Client: One lysine on a helix of my target sits amid several of the nanobody's side chains. The target is a dihydrodipicolinate synthase family protein from Chloroflexota.

Target sequence: MVIQDVEFAQVPPAMVAELASECAEIVACKMETPPTAPRIAATFDAVQGNIEVLGGGGATFLMEELGRGSTGTMPFSSTPVEFAQVFKLYRSGETDAAVEHFNERIAPLCHLVSQSPAIAVEFHKQILVKRDLIASSSVRQPAAQIDSHTQRDIDKLLERVIV

Starting nanobody: QVQLQESGGGLVQAGGSLRLSCKASGIIFRLVDLTWYRQAPGKERELVALIYNERNKATVDSVKGRFTISRDNVQNTVYLEMNNLKPEDTAVYYCNAENYYRGLEYWGQGTQVTVSS

In silico complex, binder last:
Amino acid sequence: MVIQDVEFAQVPPAMVAELASECAEIVACKMETPPTAPRIAATFDAVQGNIEVLGGGGATFLMEELGRGSTGTMPFSSTPVEFAQVFKLYRSGETDAAVEHFNERIAPLCHLVSQSPAIAVEFHKQILVKRDLIASSSVRQPAAQIDSHTQRDIDKLLERVIV
Amino acid sequence: QVQLQESGGGLVQAGGSLRLSCKASGIIFRLVDLTWYRQAPGKERELVALIYNERNKATVDSVKGRFTISRDNVQNTVYLEMNNLKPEDTAVYYCNAENYYRGLEYWGQGTQVTVSS
Repeated sequence: MVIQDVEFAQVPPAMVAELASECAEIVACKMETPPTAPRIAATFDAVQGNIEVLGGGGATFLMEELGRGSTGTMPFSSTPVEFAQVFKLYRSGETDAAVEHFNERIAPLCHLVSQSPAIAVEFHKQILVKRDLIASSSVRQPAAQIDSHTQRDIDKLLERVIV
Repeated sequence: QVQLQESGGGLVQAGGSLRLSCKASGIIFRLVDLTWYRQAPGKERELVALIYNERNKATVDSVKGRFTISRDNVQNTVYLEMNNLKPEDTAVYYCNAENYYRGLEYWGQGTQVTVSS
């Protein structure tokens, strides 16, 4: 189980530590209450290595969070490879290469999906279709909430991510 | 059954070149992230290069400009082109394939690269 701390349903660092000590099935927490970097640092100190501390916030501050003890983030199931490659580079001591890879492959995703949940969902579906993980005919809702400018932005990122 | 088979290793003089291949069978090759690792005697296995596609790849700094990773999804093969080889490149080289969508990981048996001075 993973404890999730978000701005509208906060789980303070001390509460995370208490829950982790009381329930062995809790293996990680995701700390998303802004500002996330100091919240991660406080949670890392409070849990004393008992569980993993993950960042969130749509991956925008991933590199800052890693520097404060975060072990990662999993904001999008459609792009696990991009995140896994950044983590591999970081854990191998290739910090500059990890930051470069993040800025080229992940940061543009963060900018697009931060605009709305509808944009994020539609982008996620289109990635899965382009990677042949779902059929285009299985998408239940078309991009009716997405204007032509947004669809062009999605298309540009699909070219970078898929091809 | 999944199999990863490395080939193309051997003995080479410093400054020389080798091309490693890793042929995969029994996996959905287009979906895997492919990684070359190496392990020198008495050292831990270390990352060398990774590739998902030509726009999503990287090499570690110590081999940047000398090693190039590529993949062929028709032949189900990942390559490591190694140029300007140095004695410190001497290691067993392993290919690794991960399908992050299914949480599956596979390793090859390795191929020896020996660079003489």

Consultant: That is the target's Lys88, numbering each chain sequentially rather than by an antibody scheme. All structures and outcomes here are computed, with each mutation's effect inferred from a prediction of the interface rather than measured. Each design is compared with the parent, the best one so far.

Client: What does L50I do in the nanobody's CDR2?

Consultant: Leu50 rests against the target's Gln85 and Lys88. The swap is predicted to diminish binding sharply, and no reliable complex emerges. Isoleucine branches closer to the backbone, so shape may matter here as well as hydrophobicity.

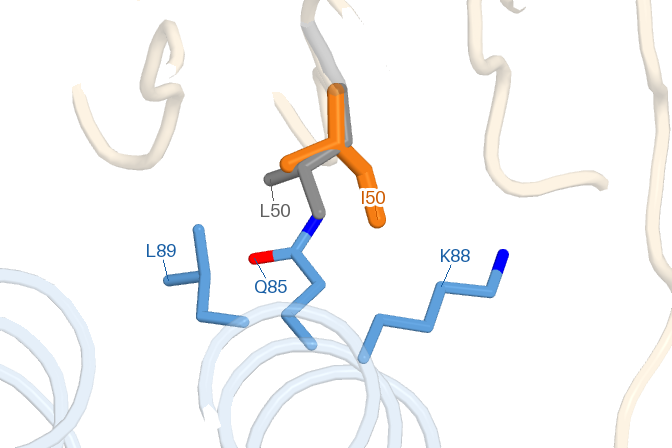
L50I overlaid on the parent's pose near Gln85, Lys88 and Leu89, with the old side chain gray, the new orange and target residues blue. The close-ups each come from a single predicted structure, whose polar contacts are dashed; the text goes by what most predictions agree on, which may be fewer bonds.

Client: And N53T with Y101F?

Consultant: Asn53 in CDR2 hydrogen-bonds to the backbone of the target's Ile162. Tyr101 in CDR3 touches Pro80 and Leu133 and hydrogen-bonds to Arg131 and the Ser78 backbone. Predicted binding is greatly diminished, with the nanobody's placement uncertain. Losing the tyrosine hydroxyl is a plausible cause, but the mutations are not separated.

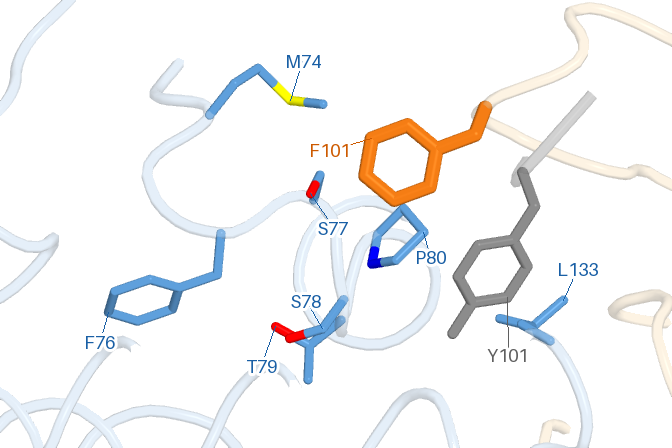
Y101F overlaid on the parent's pose near Ser78, Pro80 and Leu133.

Client: What about D33L in CDR1?

Consultant: Asp33 touches the target's Val81, hydrogen-bonds to Gln85 and forms a salt bridge with Lys88. Leucine is predicted to boost binding, so this becomes the parent. It lies against all three residues, and Lys88 trades hydrogen bonds with the nanobody's Thr35 and Tyr100 for one with Tyr37. Covering the hydrocarbon parts of this helix apparently outweighs the lost salt bridge.

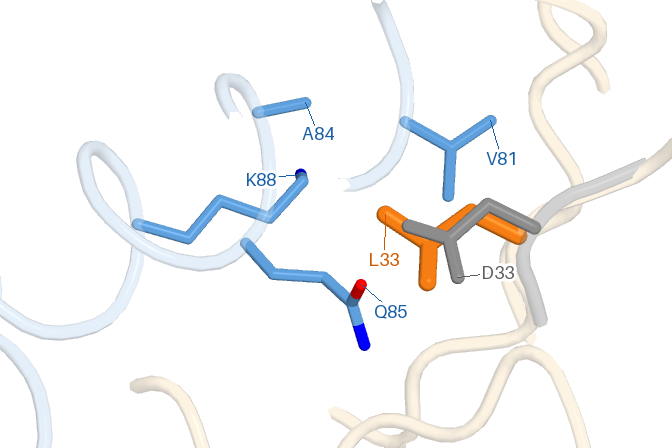
D33L beside Val81, Ala84, Gln85 and Lys88.

Client: Suppose we make L33A and L50A?

Consultant: Both leucines cover the target's Gln85 and Lys88, and Leu33 also reaches Val81. The pair is predicted to diminish binding severely, leaving no trustworthy arrangement. Alanines are probably too short to cover the helix, though either could be responsible.

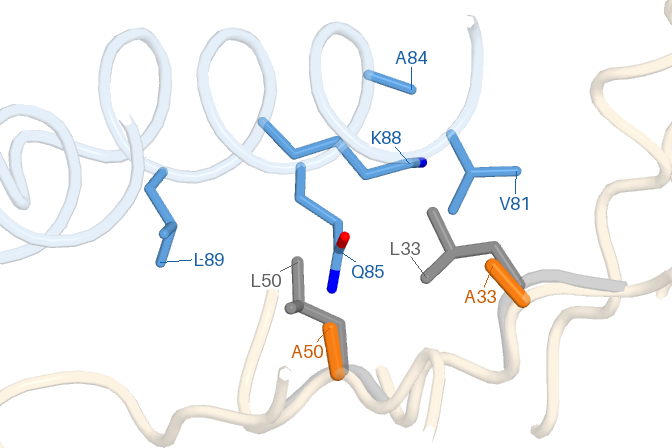
L33A and L50A overlaid on the parent's pose near Val81, Gln85 and Lys88.

Client: How do L31N, N53T and Y100P fare together?

Consultant: Leu31 in CDR1 touches the target's Leu133, Asn53 now only grazes Ile162 and Val163, and Tyr100 in CDR3 covers Pro80, Val81 and Ala84. The prediction is a boost to binding, and all three carry forward. Asn31 just brushes Arg131 and Leu133, Thr53 meets Val163, and Pro100 keeps Pro80 and Val81. The nanobody's Asn56 gains hydrogen bonds to Glu82 and the Val163 backbone. Proline may steady the loop, but no mutation can take sole credit. Since N53T is tolerated here, Y101F looks the likelier cause of the earlier loss.

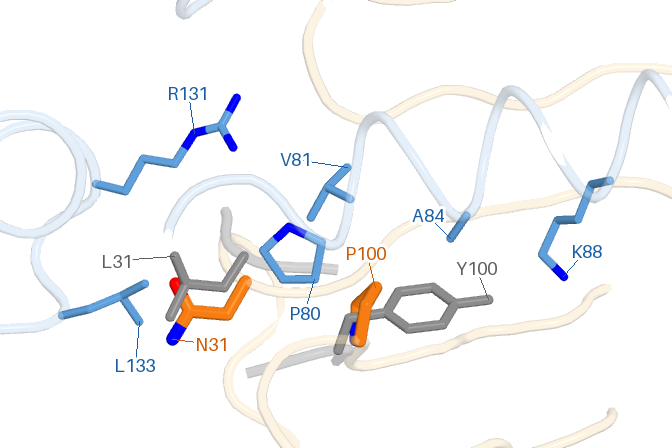
Y100P and L31N with Pro80, Val81, Ala84, Arg131 and Leu133.

Client: What happens with Y101H?

Consultant: Tyr101 retains its hydrogen bonds to the target's Ser78 and Arg131, while touching Pro80, Val81, Leu128 and Leu133. Binding is predicted to diminish steeply. Histidine keeps only Pro80 and Leu133, suggesting that its shorter ring cannot reach the polar partners.

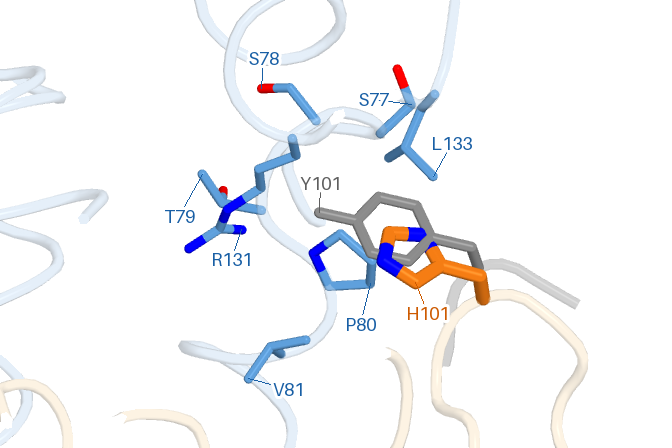
Y101H near Ser78, Pro80, Arg131 and Leu133.

Client: And Y52F with A58V, both in CDR2?

Consultant: Tyr52 lies against the target's Val81 and Arg131, while Ala58 scarcely reaches Leu89 and His101. Together they are predicted to boost binding, giving a new parent. Phe52 keeps both contacts, Val58 settles against Leu89 and His101, and the nanobody's Asn31 gains a hydrogen bond to the Arg131 backbone. Valine may fill spare room and the hydroxyl may be unnecessary, but their contributions cannot be separated.

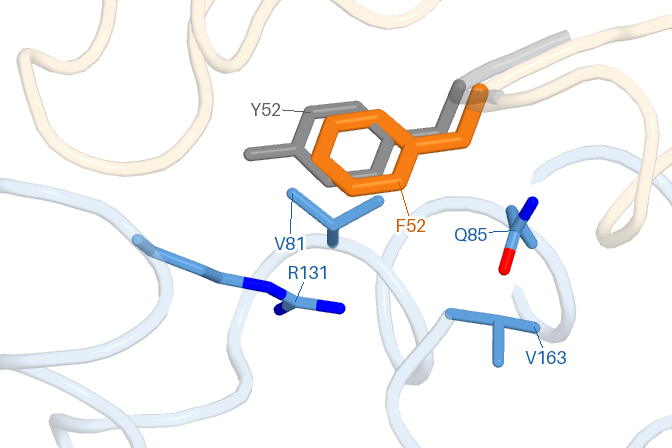
Y52F beside Val81, Gln85, Arg131 and Val163.

Client: What would T53V and P100V do?

Consultant: Thr53 touches the target's Val163, and Pro100 now meets Pro80, Val81 and Ala84. This design is predicted to diminish binding. The valines keep those same partners, so direct contacts do not explain it. Elsewhere, the nanobody's Asn56 and Asn96 lose hydrogen bonds to the Val163 backbone and Lys88, respectively, perhaps because the loops shift.

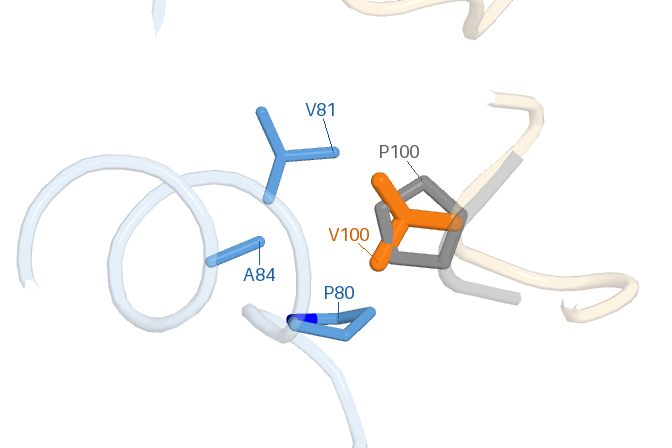
P100V beside Pro80, Val81 and Ala84.

Client: How about F52R?

Consultant: Phe52 sits against the target's Val81 and Arg131. With arginine, predicted binding diminishes a great deal. It still touches Val81 but brings a positive charge close to Arg131, which probably repels it. The nanobody's Tyr101 also stops lying against Arg131.

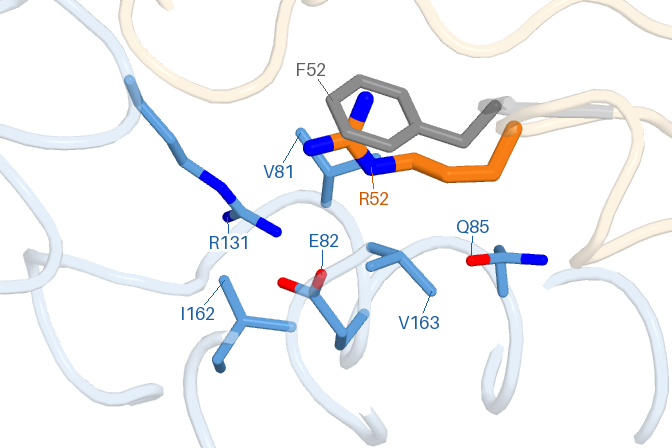
F52R near Val81, Glu82, Gln85 and Arg131.

Client: And T35K combined with Y101S?

Consultant: Thr35 in CDR1 makes only glancing contact with the target's Lys88, while Tyr101 ties together Ser78, Pro80, Val81, Arg131 and Leu133. The combination is predicted to diminish binding drastically. The nanobody adopts a different pose, with Lys35 hydrogen-bonding to Ser77 and Ser101 to the Val113 backbone. Losing the ring or putting a positive charge near Lys88 could each dislodge it.

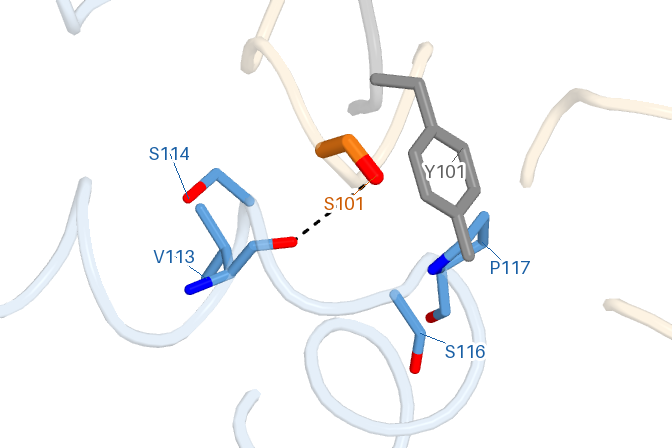
Y101S, with the parent overlaid on the new pose, near Val113, Ser114, Ser116 and Pro117.

Client: What comes of R55K and N56R in CDR2?

Consultant: Both residues touch the target's Val163. Arg55 hydrogen-bonds through its backbone to Arg105 and also bonds to the Glu159 backbone, while Asn56 hydrogen-bonds to Gln85 and the Val163 backbone. Expect greatly diminished binding. Lys55 keeps only the Val163 contact. Arg56 gains a salt bridge with Glu82 but sits close to Arg105 and Arg131, so repulsion and lost hydrogen bonds may outweigh that gain.

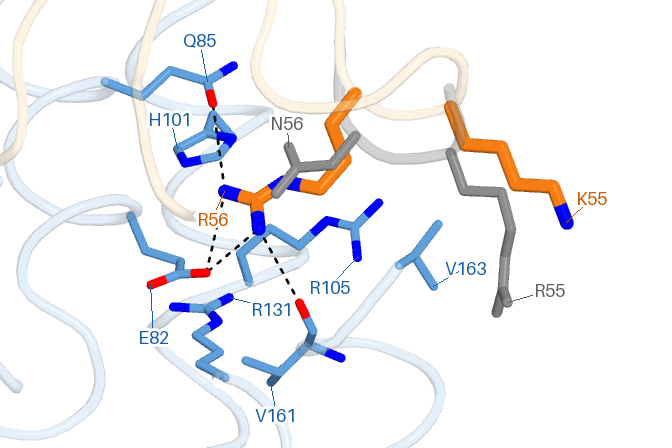
N56R and R55K among Glu82, Arg105, Arg131 and Val163.

Client: Take R30K, L33F and L50I together.

Consultant: Arg30 in CDR1 skims the target's Arg131 and Asp132. Leu33 and Leu50 share Gln85 and Lys88, and reach Ala84 and Leu89, respectively. These mutations are predicted to diminish binding substantially. Lys30 finds no lasting partner, Phe33 adds Val81, and Ile50 keeps only Lys88. L50I is a reasonable suspect given its earlier result alone, though the others may contribute.

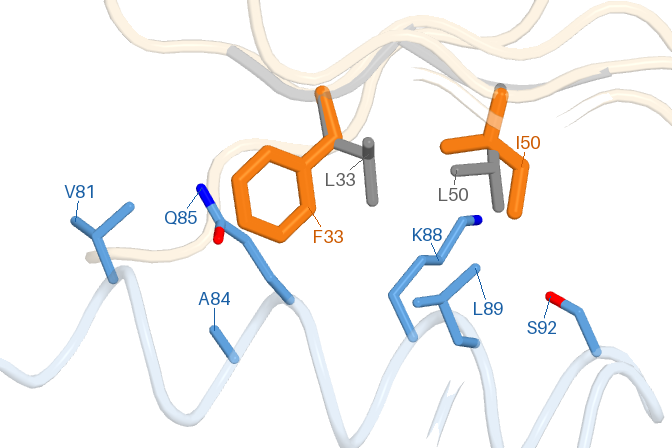
L33F and L50I, with the parent overlaid on the new pose, near Val81, Gln85, Lys88 and Leu89.

Client: What about F52W?

Consultant: Phe52 still spans the target's Val81 and Arg131. Tryptophan is predicted to diminish binding. It touches only Val81, and the nanobody loses Asn31's hydrogen bond to Arg131 and Tyr101's packing against it. The larger ring probably fits this space less well.

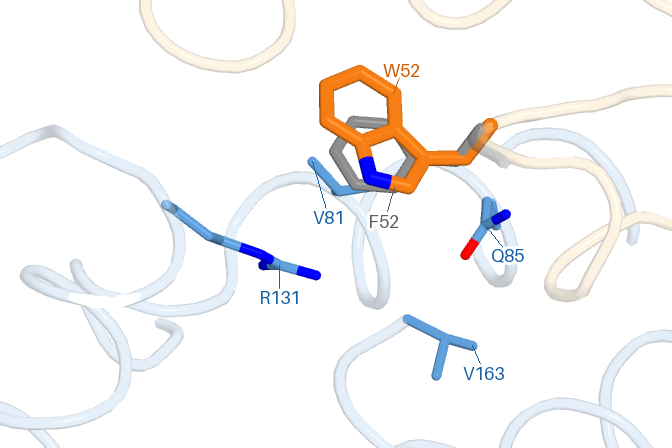
F52W beside Val81, Gln85, Arg131 and Val163.

Client: And E98G in CDR3?

Consultant: Glu98 forms a salt bridge with the target's Lys88. The prediction is a large drop, with binding much diminished. Glycine makes no stable contact, and although the nanobody's Thr35 gains a hydrogen bond to Lys88, Asn31 and Asn56 lose their bonds to the target's backbone. This charge pair seems important, and glycine may also loosen the loop.

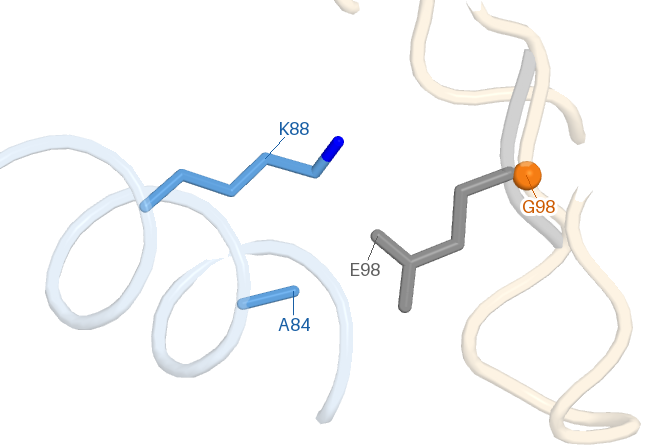
E98G near Ala84 and Lys88.

Client: How do N31L, V32S and F52Y compare?

Consultant: Asn31 hydrogen-bonds to the backbone of the target's Arg131, its neighbor Val32 has no regular partner, and Phe52 touches Val81 and Arg131. This set is predicted to diminish binding. Leu31 meets Leu133, Ser32 stays unengaged, and Tyr52 keeps only Val81. The nanobody's Arg30 takes over the backbone bond, but Tyr101 packs less well. Looser contact around Arg131 may explain it, without singling out one mutation.

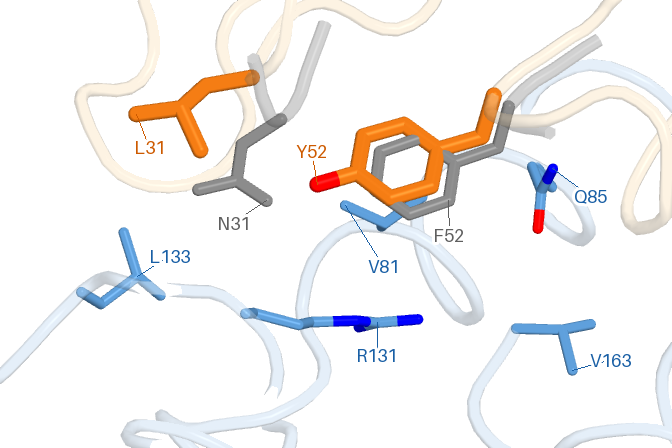
F52Y and N31L with Val81, Arg131 and Leu133.

Client: And N56K with Y101R?

Consultant: Asn56 hydrogen-bonds to the target's Gln85 and Val163 and touches Arg105, while Tyr101 bridges Ser78 and Arg131. Predicted binding is heavily diminished, and no dependable complex forms. Both mutations would put positive charges near target arginines in place of well-fitted side chains, a likely cause.

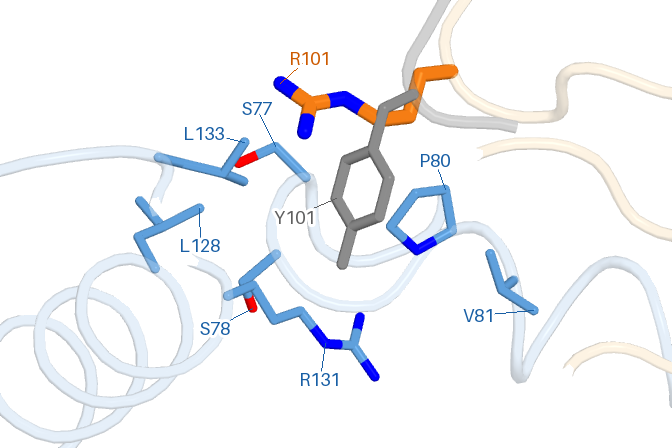
Y101R near Ser78, Pro80, Arg131 and Leu133.

Client: Which design is best overall?

Consultant: The one carrying L31N, D33L, Y52F, N53T, A58V and Y100P. It is predicted to boost binding greatly over the start, and its interface is modelled with confidence.

Its sequence: QVQLQESGGGLVQAGGSLRLSCKASGIIFRNVLLTWYRQAPGKERELVALIFTERNKVTVDSVKGRFTISRDNVQNTVYLEMNNLKPEDTAVYYCNAENPYRGLEYWGQGTQVTVSS

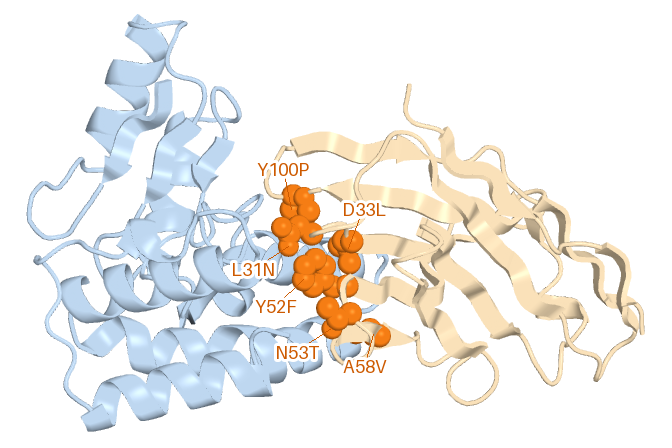
The whole final complex, target pale blue and nanobody pale orange, with side chains that differ from the start as orange spheres.

Client: So what does this target want from a binder?

Consultant: The predictions favor leucines at nanobody positions 33 and 50 to cover the target's Gln85 and Lys88, with Glu98 meeting the lysine's charge. They favor Tyr101, whose ring and hydroxyl suit the site between Ser78, Pro80 and Arg131, and a modest aromatic ring, Phe52, against Val81 and Arg131. The nanobody's Asn31, Arg55 and Asn56 supply hydrogen bonds to the target's backbone, while Thr53, Val58 and Pro100 add compact contacts, though these were only varied in combination. Avoid new positive charges near the target's Arg105 and Arg131, extra bulk at nanobody position 52, isoleucine at 50, and the loss of Glu98 or Tyr101.